Here were the two chains, each numbered sequentially from the first residue shown, so the nanobody's numbers do not follow an antibody scheme.

The target, a beta-lactamase hydrolase-like protein phosphatase-like domain-containing protein from Oceanospirillales: MQIHKLSDQLSVSPQIALDDISKLSALGFKSVICNRPDKESDDQPAMQDIEQAVIAAGLIWQHQPVVSGNINDQDVEDFAQLLAKLPQPVFAFCRTGTRCSILWALSQANKMSVDDILNTTANAGYNLNDQQARLESLAK

The binder we started from, a nanobody: QVQLVESGGGLVQAGGSLRLSCAASGFASFDLDFYWYRQAPGKEREWVAAIDLGADITEYADSVKGRFTISRDNAKNTVYLQMNSLKPEDTAVYYCYVFGYESYWGQGTQVTVSA

Predicted complex (target, then binder):
């Protein structure tokens, strides 16, 4: 199980295995966001099974599917609202954690410098340099 | 318009190597997830490998780990699958695939591995 901390409020992860979901509560997480659409790949655990395991672990479940390559401004705003409302700390996952990291990065553009955002995601294992122009646009 | 075009298939003896290409065009953004799938005659399609172009993260099915390597050429909008130590059970039509609001499949390229 790989957990990549972006802030005190949010950690991101690749696709979590069903057997690992019960460990999230012991690690102190209160909420789970899934940014991966159901049935995105044939080897993907069924979303219903993941949801049931999260709820059984006593965690709040939120599914916000985001399509790779099509992260729009509404997706970013919706993700920011979830982070503000959900019990913290939040565990977010998709296939690799990249979509979750992009959503977080873009949501922080009005609060952090672009360099700090990109260094934070890079230190967590996500090279998001391709988002630099979009981040700079949002910071203005 | 989105298009995926595979190439590089062929006939090879067991233990040999092939490099497949998936050339992509028409995408608005190149932070995509690319997938390689394969389908042998009379069998269901199976996932082989994926690359997350947003952060260059790769994943592989257990049956191909250590033998197959996925990579990219950003200048050509092309994803590659290097297949080493090929086995007869790797014989299949190989497809590249992008998941989206509409799913996109290439036409496939045949890989045949003889004993």

Nothing in this talk was made or tested in a laboratory; the structures and the binding effects alike were computed.

The site on the target was a pocketed, mostly polar surface. Arg95 and Arg99 gave it positive charge, with Thr96 and Thr98 beside them. Glu40, Asp42 and Asp43 made an acidic stretch, Pro37 and Val67 offered greasier patches, and Tyr126 added an aromatic ring. In the starting model, the binder's Asp33 formed salt bridges with Arg95 and Arg99, though it also sat near the like-charged Glu40. Its Glu59 paired with Arg95, and its Asp52 hydrogen-bonded to Thr96 and Thr98. Tyr35 reached Glu40 and Arg95, while CDR3 contributed Phe99 against Pro37 and Glu40, and Tyr101 against Val67. This design was our first running best.

The first mutant carried F99Y, in CDR3. Versus the running best, F99Y was predicted to bind worse, so the running best stayed. Phe99 had rested on the target's Pro37 and Glu40. The model did not place Tyr99 reliably enough to read its contacts, and since tyrosine keeps the aromatic ring, nothing we could see explained the drop.

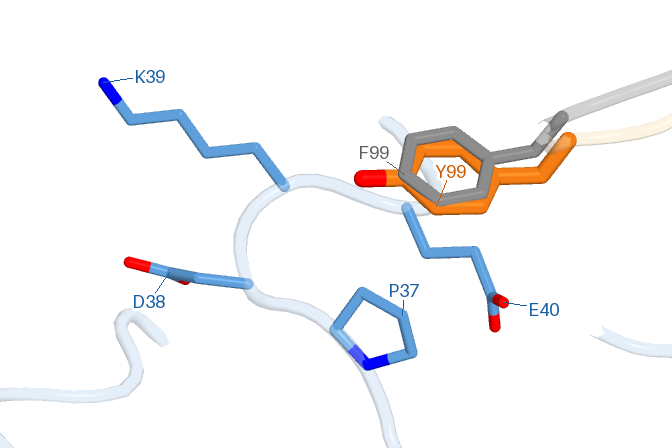
The F99Y mutation near the target's Pro37, Asp38, Lys39 and Glu40, with the old side chain in gray, the new one in orange and the target's residues in blue. Only one of the repeated predictions is pictured each time, with dashes for its possible hydrogen bonds; the description keeps to bonds found in a majority of the models.

Next came a double mutant in CDR2, A50Y + G54S. The pair was predicted to weaken binding to the target, and we did not keep it. Ala50 had only grazed the target's Arg95, and Gly54 had lightly met Thr98, Asn127 and Leu128. Both new side chains were larger, and crowding was a possible reason, but the modelled pose was too uncertain to show it or to divide the blame.

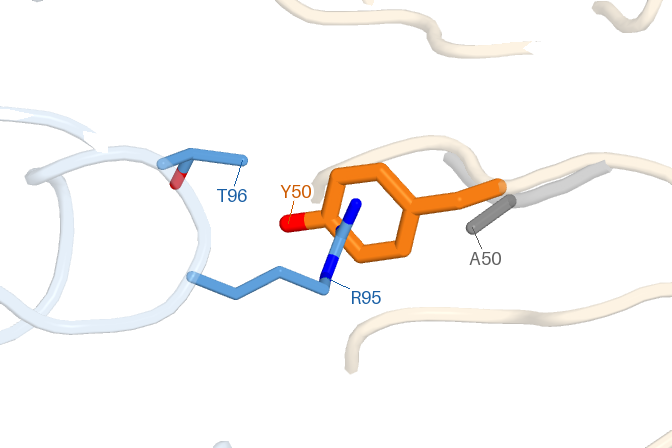
The A50Y mutation laid onto the earlier design's pose, near the target's Arg95 and Thr96.

The third mutant, D33Q + Y35Q, changed two neighbors in CDR1. When D33Q + Y35Q was introduced into the running best, predicted binding weakened, and the running best stood. Asp33 had held salt bridges to the target's Arg95 and Arg99, and Tyr35 had hydrogen-bonded to Glu40 and Arg95 while lying against Ser41. Glutamine is neutral, so losing the negative charge at 33 probably hurt, although the two mutations were never separated and their new contacts could not be trusted.

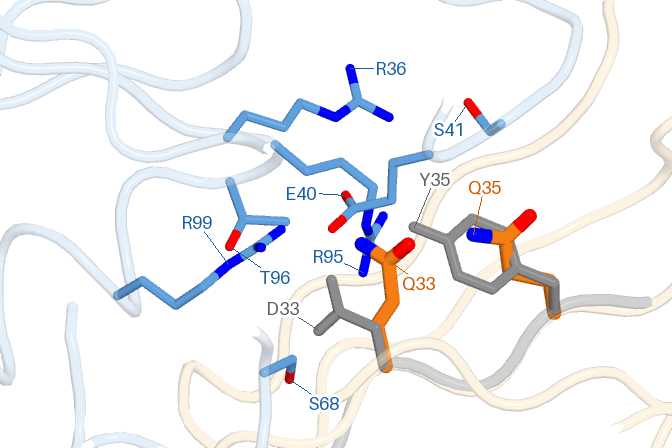
The D33Q and Y35Q mutations laid onto the earlier design's pose, near the target's Arg36, Glu40, Ser41, Ser68, Arg95, Thr96 and Arg99.

We returned to position 99 with F99L. Versus the running best, F99L was predicted to bind worse, and it was dropped. Leucine is still greasy but has no aromatic ring to set against the target's Pro37 and Glu40. That may have mattered, yet tyrosine had kept the ring and also fallen short, so it could not be the whole story. The new contacts were again unclear.

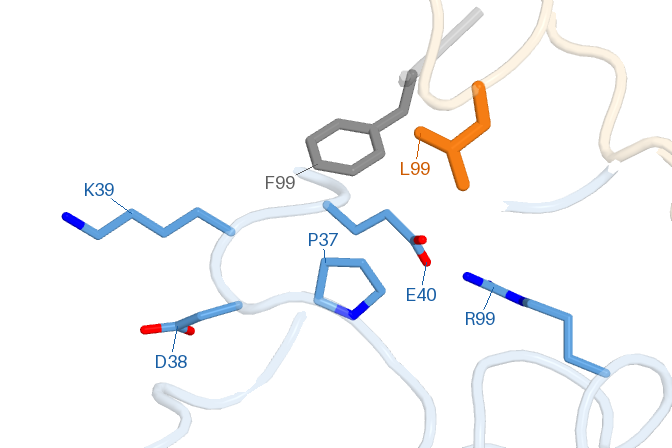
The F99L mutation near the target's Pro37, Asp38, Lys39, Glu40 and Arg99.

The fifth mutant tested G54D, in CDR2. G54D was predicted to weaken binding to the target, leaving the running best in place. Gly54 had made only light contact with the target's Thr98, Asn127 and Leu128. Aspartate brought both bulk and a negative charge to that spot, and the surface perhaps had no good partner for them, though the model gave no dependable view of Asp54.

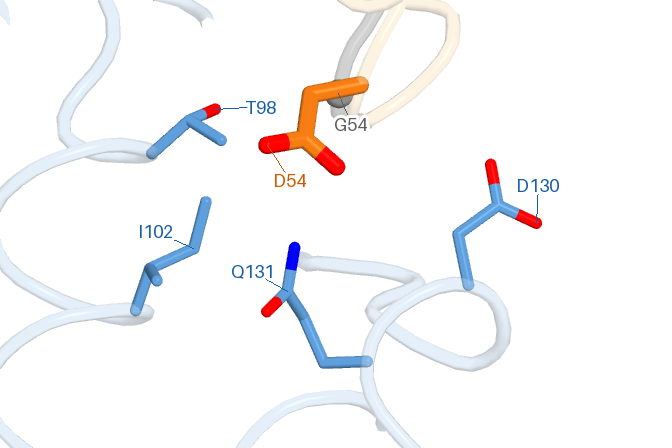
The G54D mutation near the target's Thr98, Ile102, Asp130 and Gln131.

Then D52G + E59D, both in CDR2. When D52G + E59D was introduced into the running best, predicted binding weakened, and we went back to the running best. Asp52 had hydrogen-bonded to the target's Thr96 and Thr98, and glycine has no side chain to do that. Glu59 had paired with Arg95; aspartate kept the charge on a shorter arm. The lost side chain at 52 was a likely contributor, but the pair could not be untangled.

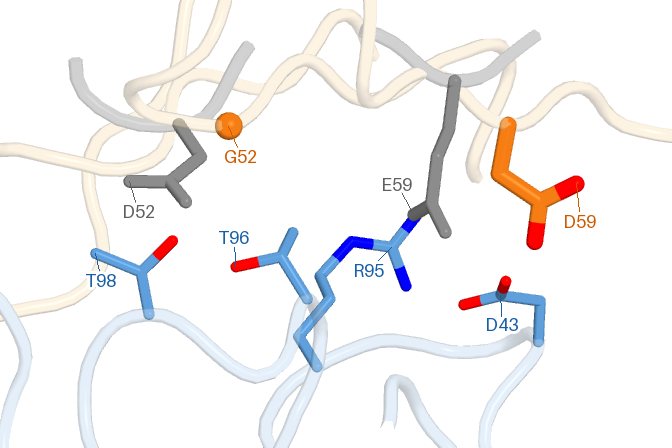
The D52G and E59D mutations near the target's Asp43, Arg95, Thr96 and Thr98.

A single mutation at the same place followed, D52E. Versus the running best, D52E was predicted to bind worse, and it was not carried forward. Glutamate has aspartate's charge on a longer side chain, so the spot beside the target's Thr96 and Thr98 seemed to care about length as well as charge. That was an inference from size alone, because Glu52's own contacts were not resolved with confidence.

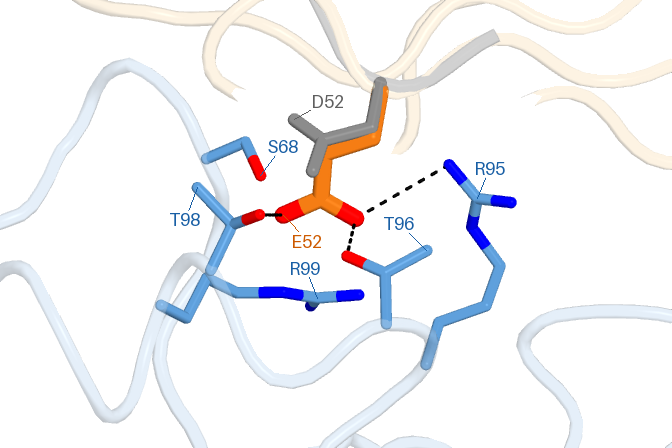
The D52E mutation near the target's Ser68, Arg95, Thr96, Thr98 and Arg99.

The eighth mutant was A50T. A50T was predicted to weaken binding to the target, and the running best remained unchanged. Ala50 had sat at the edge of the target's Arg95, touching it only slightly. Threonine is bulkier, which hinted that there was little spare room here, but no trustworthy placement of Thr50 was available to confirm it.

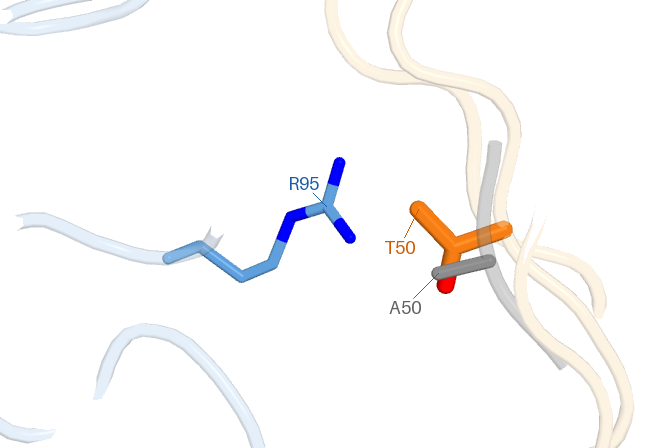
The A50T mutation near the target's Arg95.

Now a triple mutant: L32I in CDR1, with F99Q + Y101W in CDR3. When L32I + F99Q + Y101W was introduced into the running best, predicted binding weakened, and all three were set aside. Leu32 had rested on the target's Gly69, Phe99 on Pro37 and Glu40, and Tyr101 on Val67. Glutamine gave up the aromatic surface at 99, a plausible cost, but with three changes at once and an unsettled pose, no single one could be blamed.

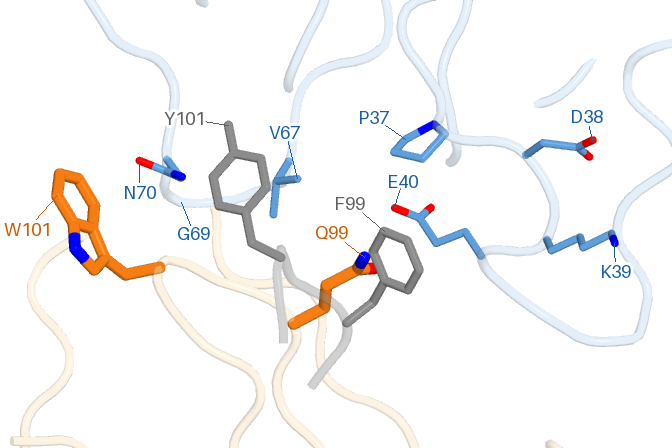
The F99Q and Y101W mutations near the target's Pro37, Asp38, Lys39, Glu40, Val67, Gly69 and Asn70.

The tenth mutant was I57K, in CDR2. Versus the running best, I57K was predicted to bind worse, and we kept what we had. Ile57 had nestled against the target's Thr96 and Tyr126. Lysine put a positive charge where a greasy side chain had been, which probably suited that contact poorly, although its actual position was uncertain.

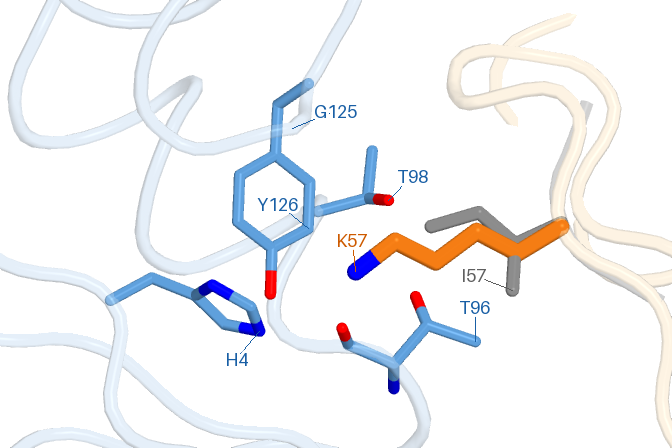
The I57K mutation laid onto the earlier design's pose, near the target's His4, Thr96, Thr98, Gly125 and Tyr126.

Still in CDR2, we tried A55T. A55T was predicted to strengthen binding to the target, and it became the running best. Ala55 had already lain against the target's Thr98 and Tyr126. Thr55 kept both contacts and added a hydrogen bond to Thr98, so a small polar group was the likely source of the gain.

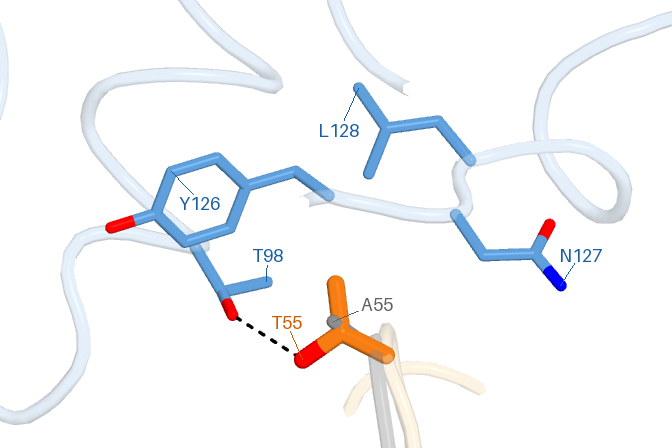
The A55T mutation near the target's Thr98, Tyr126, Asn127 and Leu128.

With Thr55 in place, the next mutant added S103R, at the far end of CDR3. When S103R was introduced into the running best, predicted binding improved, and it was carried forward. Ser103 had made no lasting contact. The much longer Arg103 lay along the target's Lys39 and hydrogen-bonded to its backbone, and the binder's unchanged Tyr97 gained a hydrogen bond to the backbone of Glu40. The extra reach probably helped.

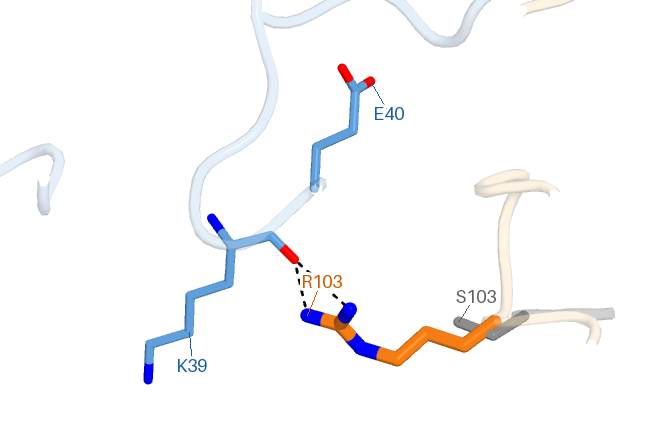
The S103R mutation near the target's Lys39 and Glu40.

On this new background we repeated F99Y. Versus the running best, F99Y was predicted to bind about equally well, so it was not adopted. Tyr99 covered the target's Pro37 and Glu40 just as Phe99 had, which fitted a near tie. Asp33 lost its backbone hydrogen bond to Ser68, with no clear net effect. The same mutation had looked worse in the starting design, and the contacts did not tell us why the background mattered.

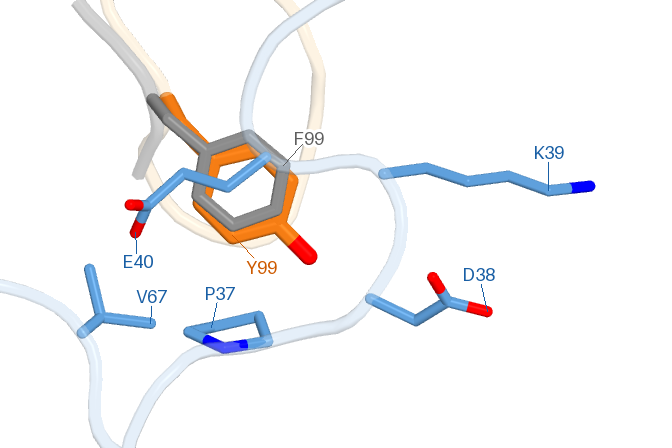
The F99Y mutation in the later background, near the target's Pro37, Asp38, Lys39, Glu40 and Val67.

The following mutant paired L32N in CDR1 with T55W in CDR2. L32N + T55W was predicted to weaken binding to the target by a large margin, and it was rejected. Asn32 actually gained a hydrogen bond to the backbone of the target's Ser68 and still touched Gly69. Trp55, however, lost Thr55's contacts with Thr98 and Tyr126, and Asp52 no longer lay against Thr98. Tryptophan was probably too large for that place, though the two mutations were not tested apart.

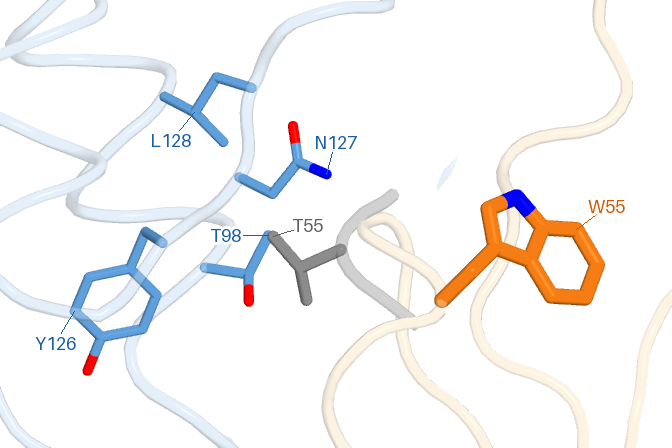
The T55W mutation near the target's Thr98, Tyr126, Asn127 and Leu128.

Next, A28P in CDR1 was combined with G100Y in CDR3. When A28P + G100Y was introduced into the running best, predicted binding improved, and both were kept. Pro28 made no lasting contact, and Ala28 had only brushed the target's Asn70. Tyr100 spread over Val67, Gly69 and Asn70, where glycine had hardly met Val67, while Tyr101 gave up its packing against Asn70. The new aromatic surface was the more visible gain, but the pair was never split.

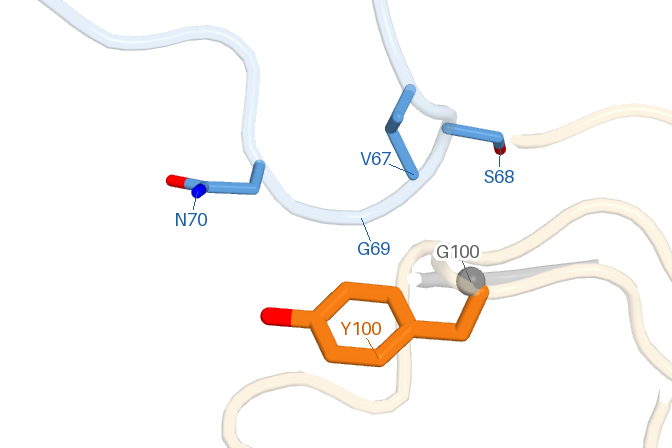
The G100Y mutation near the target's Val67, Ser68, Gly69 and Asn70.

The last mutant rewrote three neighbors in CDR3: F99Y + Y100F + Y101G. Versus the running best, F99Y + Y100F + Y101G was predicted to bind better, and it became the running best. Tyr99 held on to the target's Pro37 and Glu40, and Phe100 to Val67 and Asn70. Gly101 gave up most of the contact with Val67 and a hydrogen bond to Asn70, and Tyr35 lost its hydrogen bond to Arg95. The listed contacts therefore showed more losses than gains and did not explain the improvement.

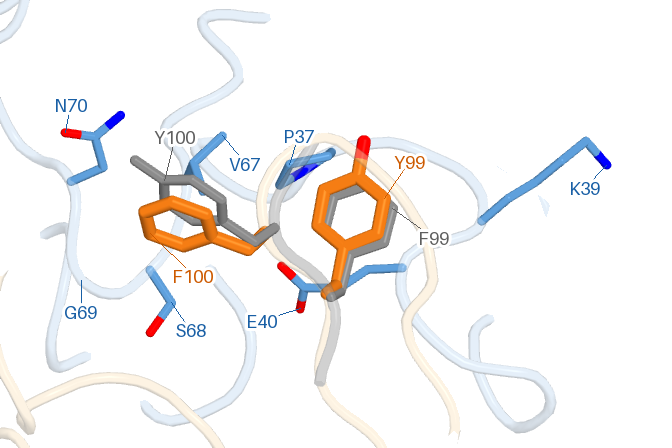
The F99Y and Y100F mutations near the target's Pro37, Lys39, Glu40, Val67, Ser68, Gly69 and Asn70.

That mutant was the overall best, predicted to bind far better than the starting design: QVQLVESGGGLVQAGGSLRLSCAASGFPSFDLDFYWYRQAPGKEREWVAAIDLGTDITEYADSVKGRFTISRDNAKNTVYLQMNSLKPEDTAVYYCYVYFGERYWGQGTQVTVSA

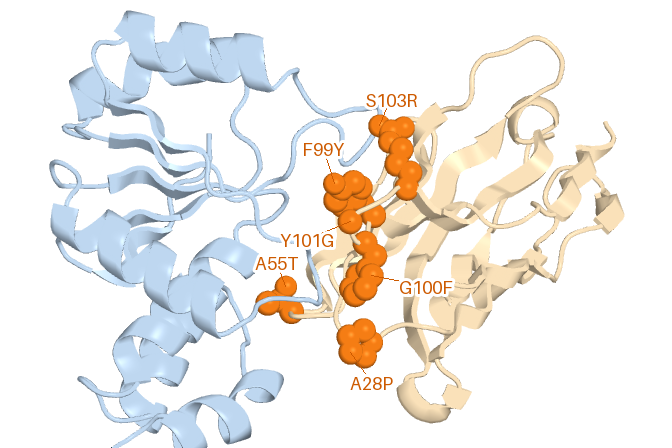
The whole final complex, with the target in pale blue, the binder in pale orange and the side chains that differ from the start shown as orange spheres.

So what did the predictions favor in a binder for this target? First, negative charge facing Arg95 and Arg99. Asp33 and Glu59 supplied it in the final model, and the mutants that altered them fared worse, though always alongside a second mutation. Asp52 belonged beside Thr96 and Thr98: the longer glutamate alone was worse, and glycine was worse in a pair.

Around Tyr126, the predictions favored a greasy side chain at 57, not a lysine, and a small one at 55 that could hydrogen-bond to Thr98. Tryptophan at 55 was part of the steepest loss, shared with L32N. Positions 50 and 54 were best left small, since every larger side chain tried there accompanied a worse prediction.

In CDR3, an aromatic side chain at 99 suited Pro37 and Glu40. Phenylalanine and tyrosine came out level once Thr55 and Arg103 were present, whereas leucine alone, and glutamine within a triple mutant, were worse. An aromatic at 100 covered Val67 and Asn70 in both mutants that carried one, and both improved, though always with other mutations. With that in place, glycine at 101 was tolerated. Finally, a long, positively charged arginine at 103 reached the backbone of Lys39 and, in the final model, formed a salt bridge with Asp42.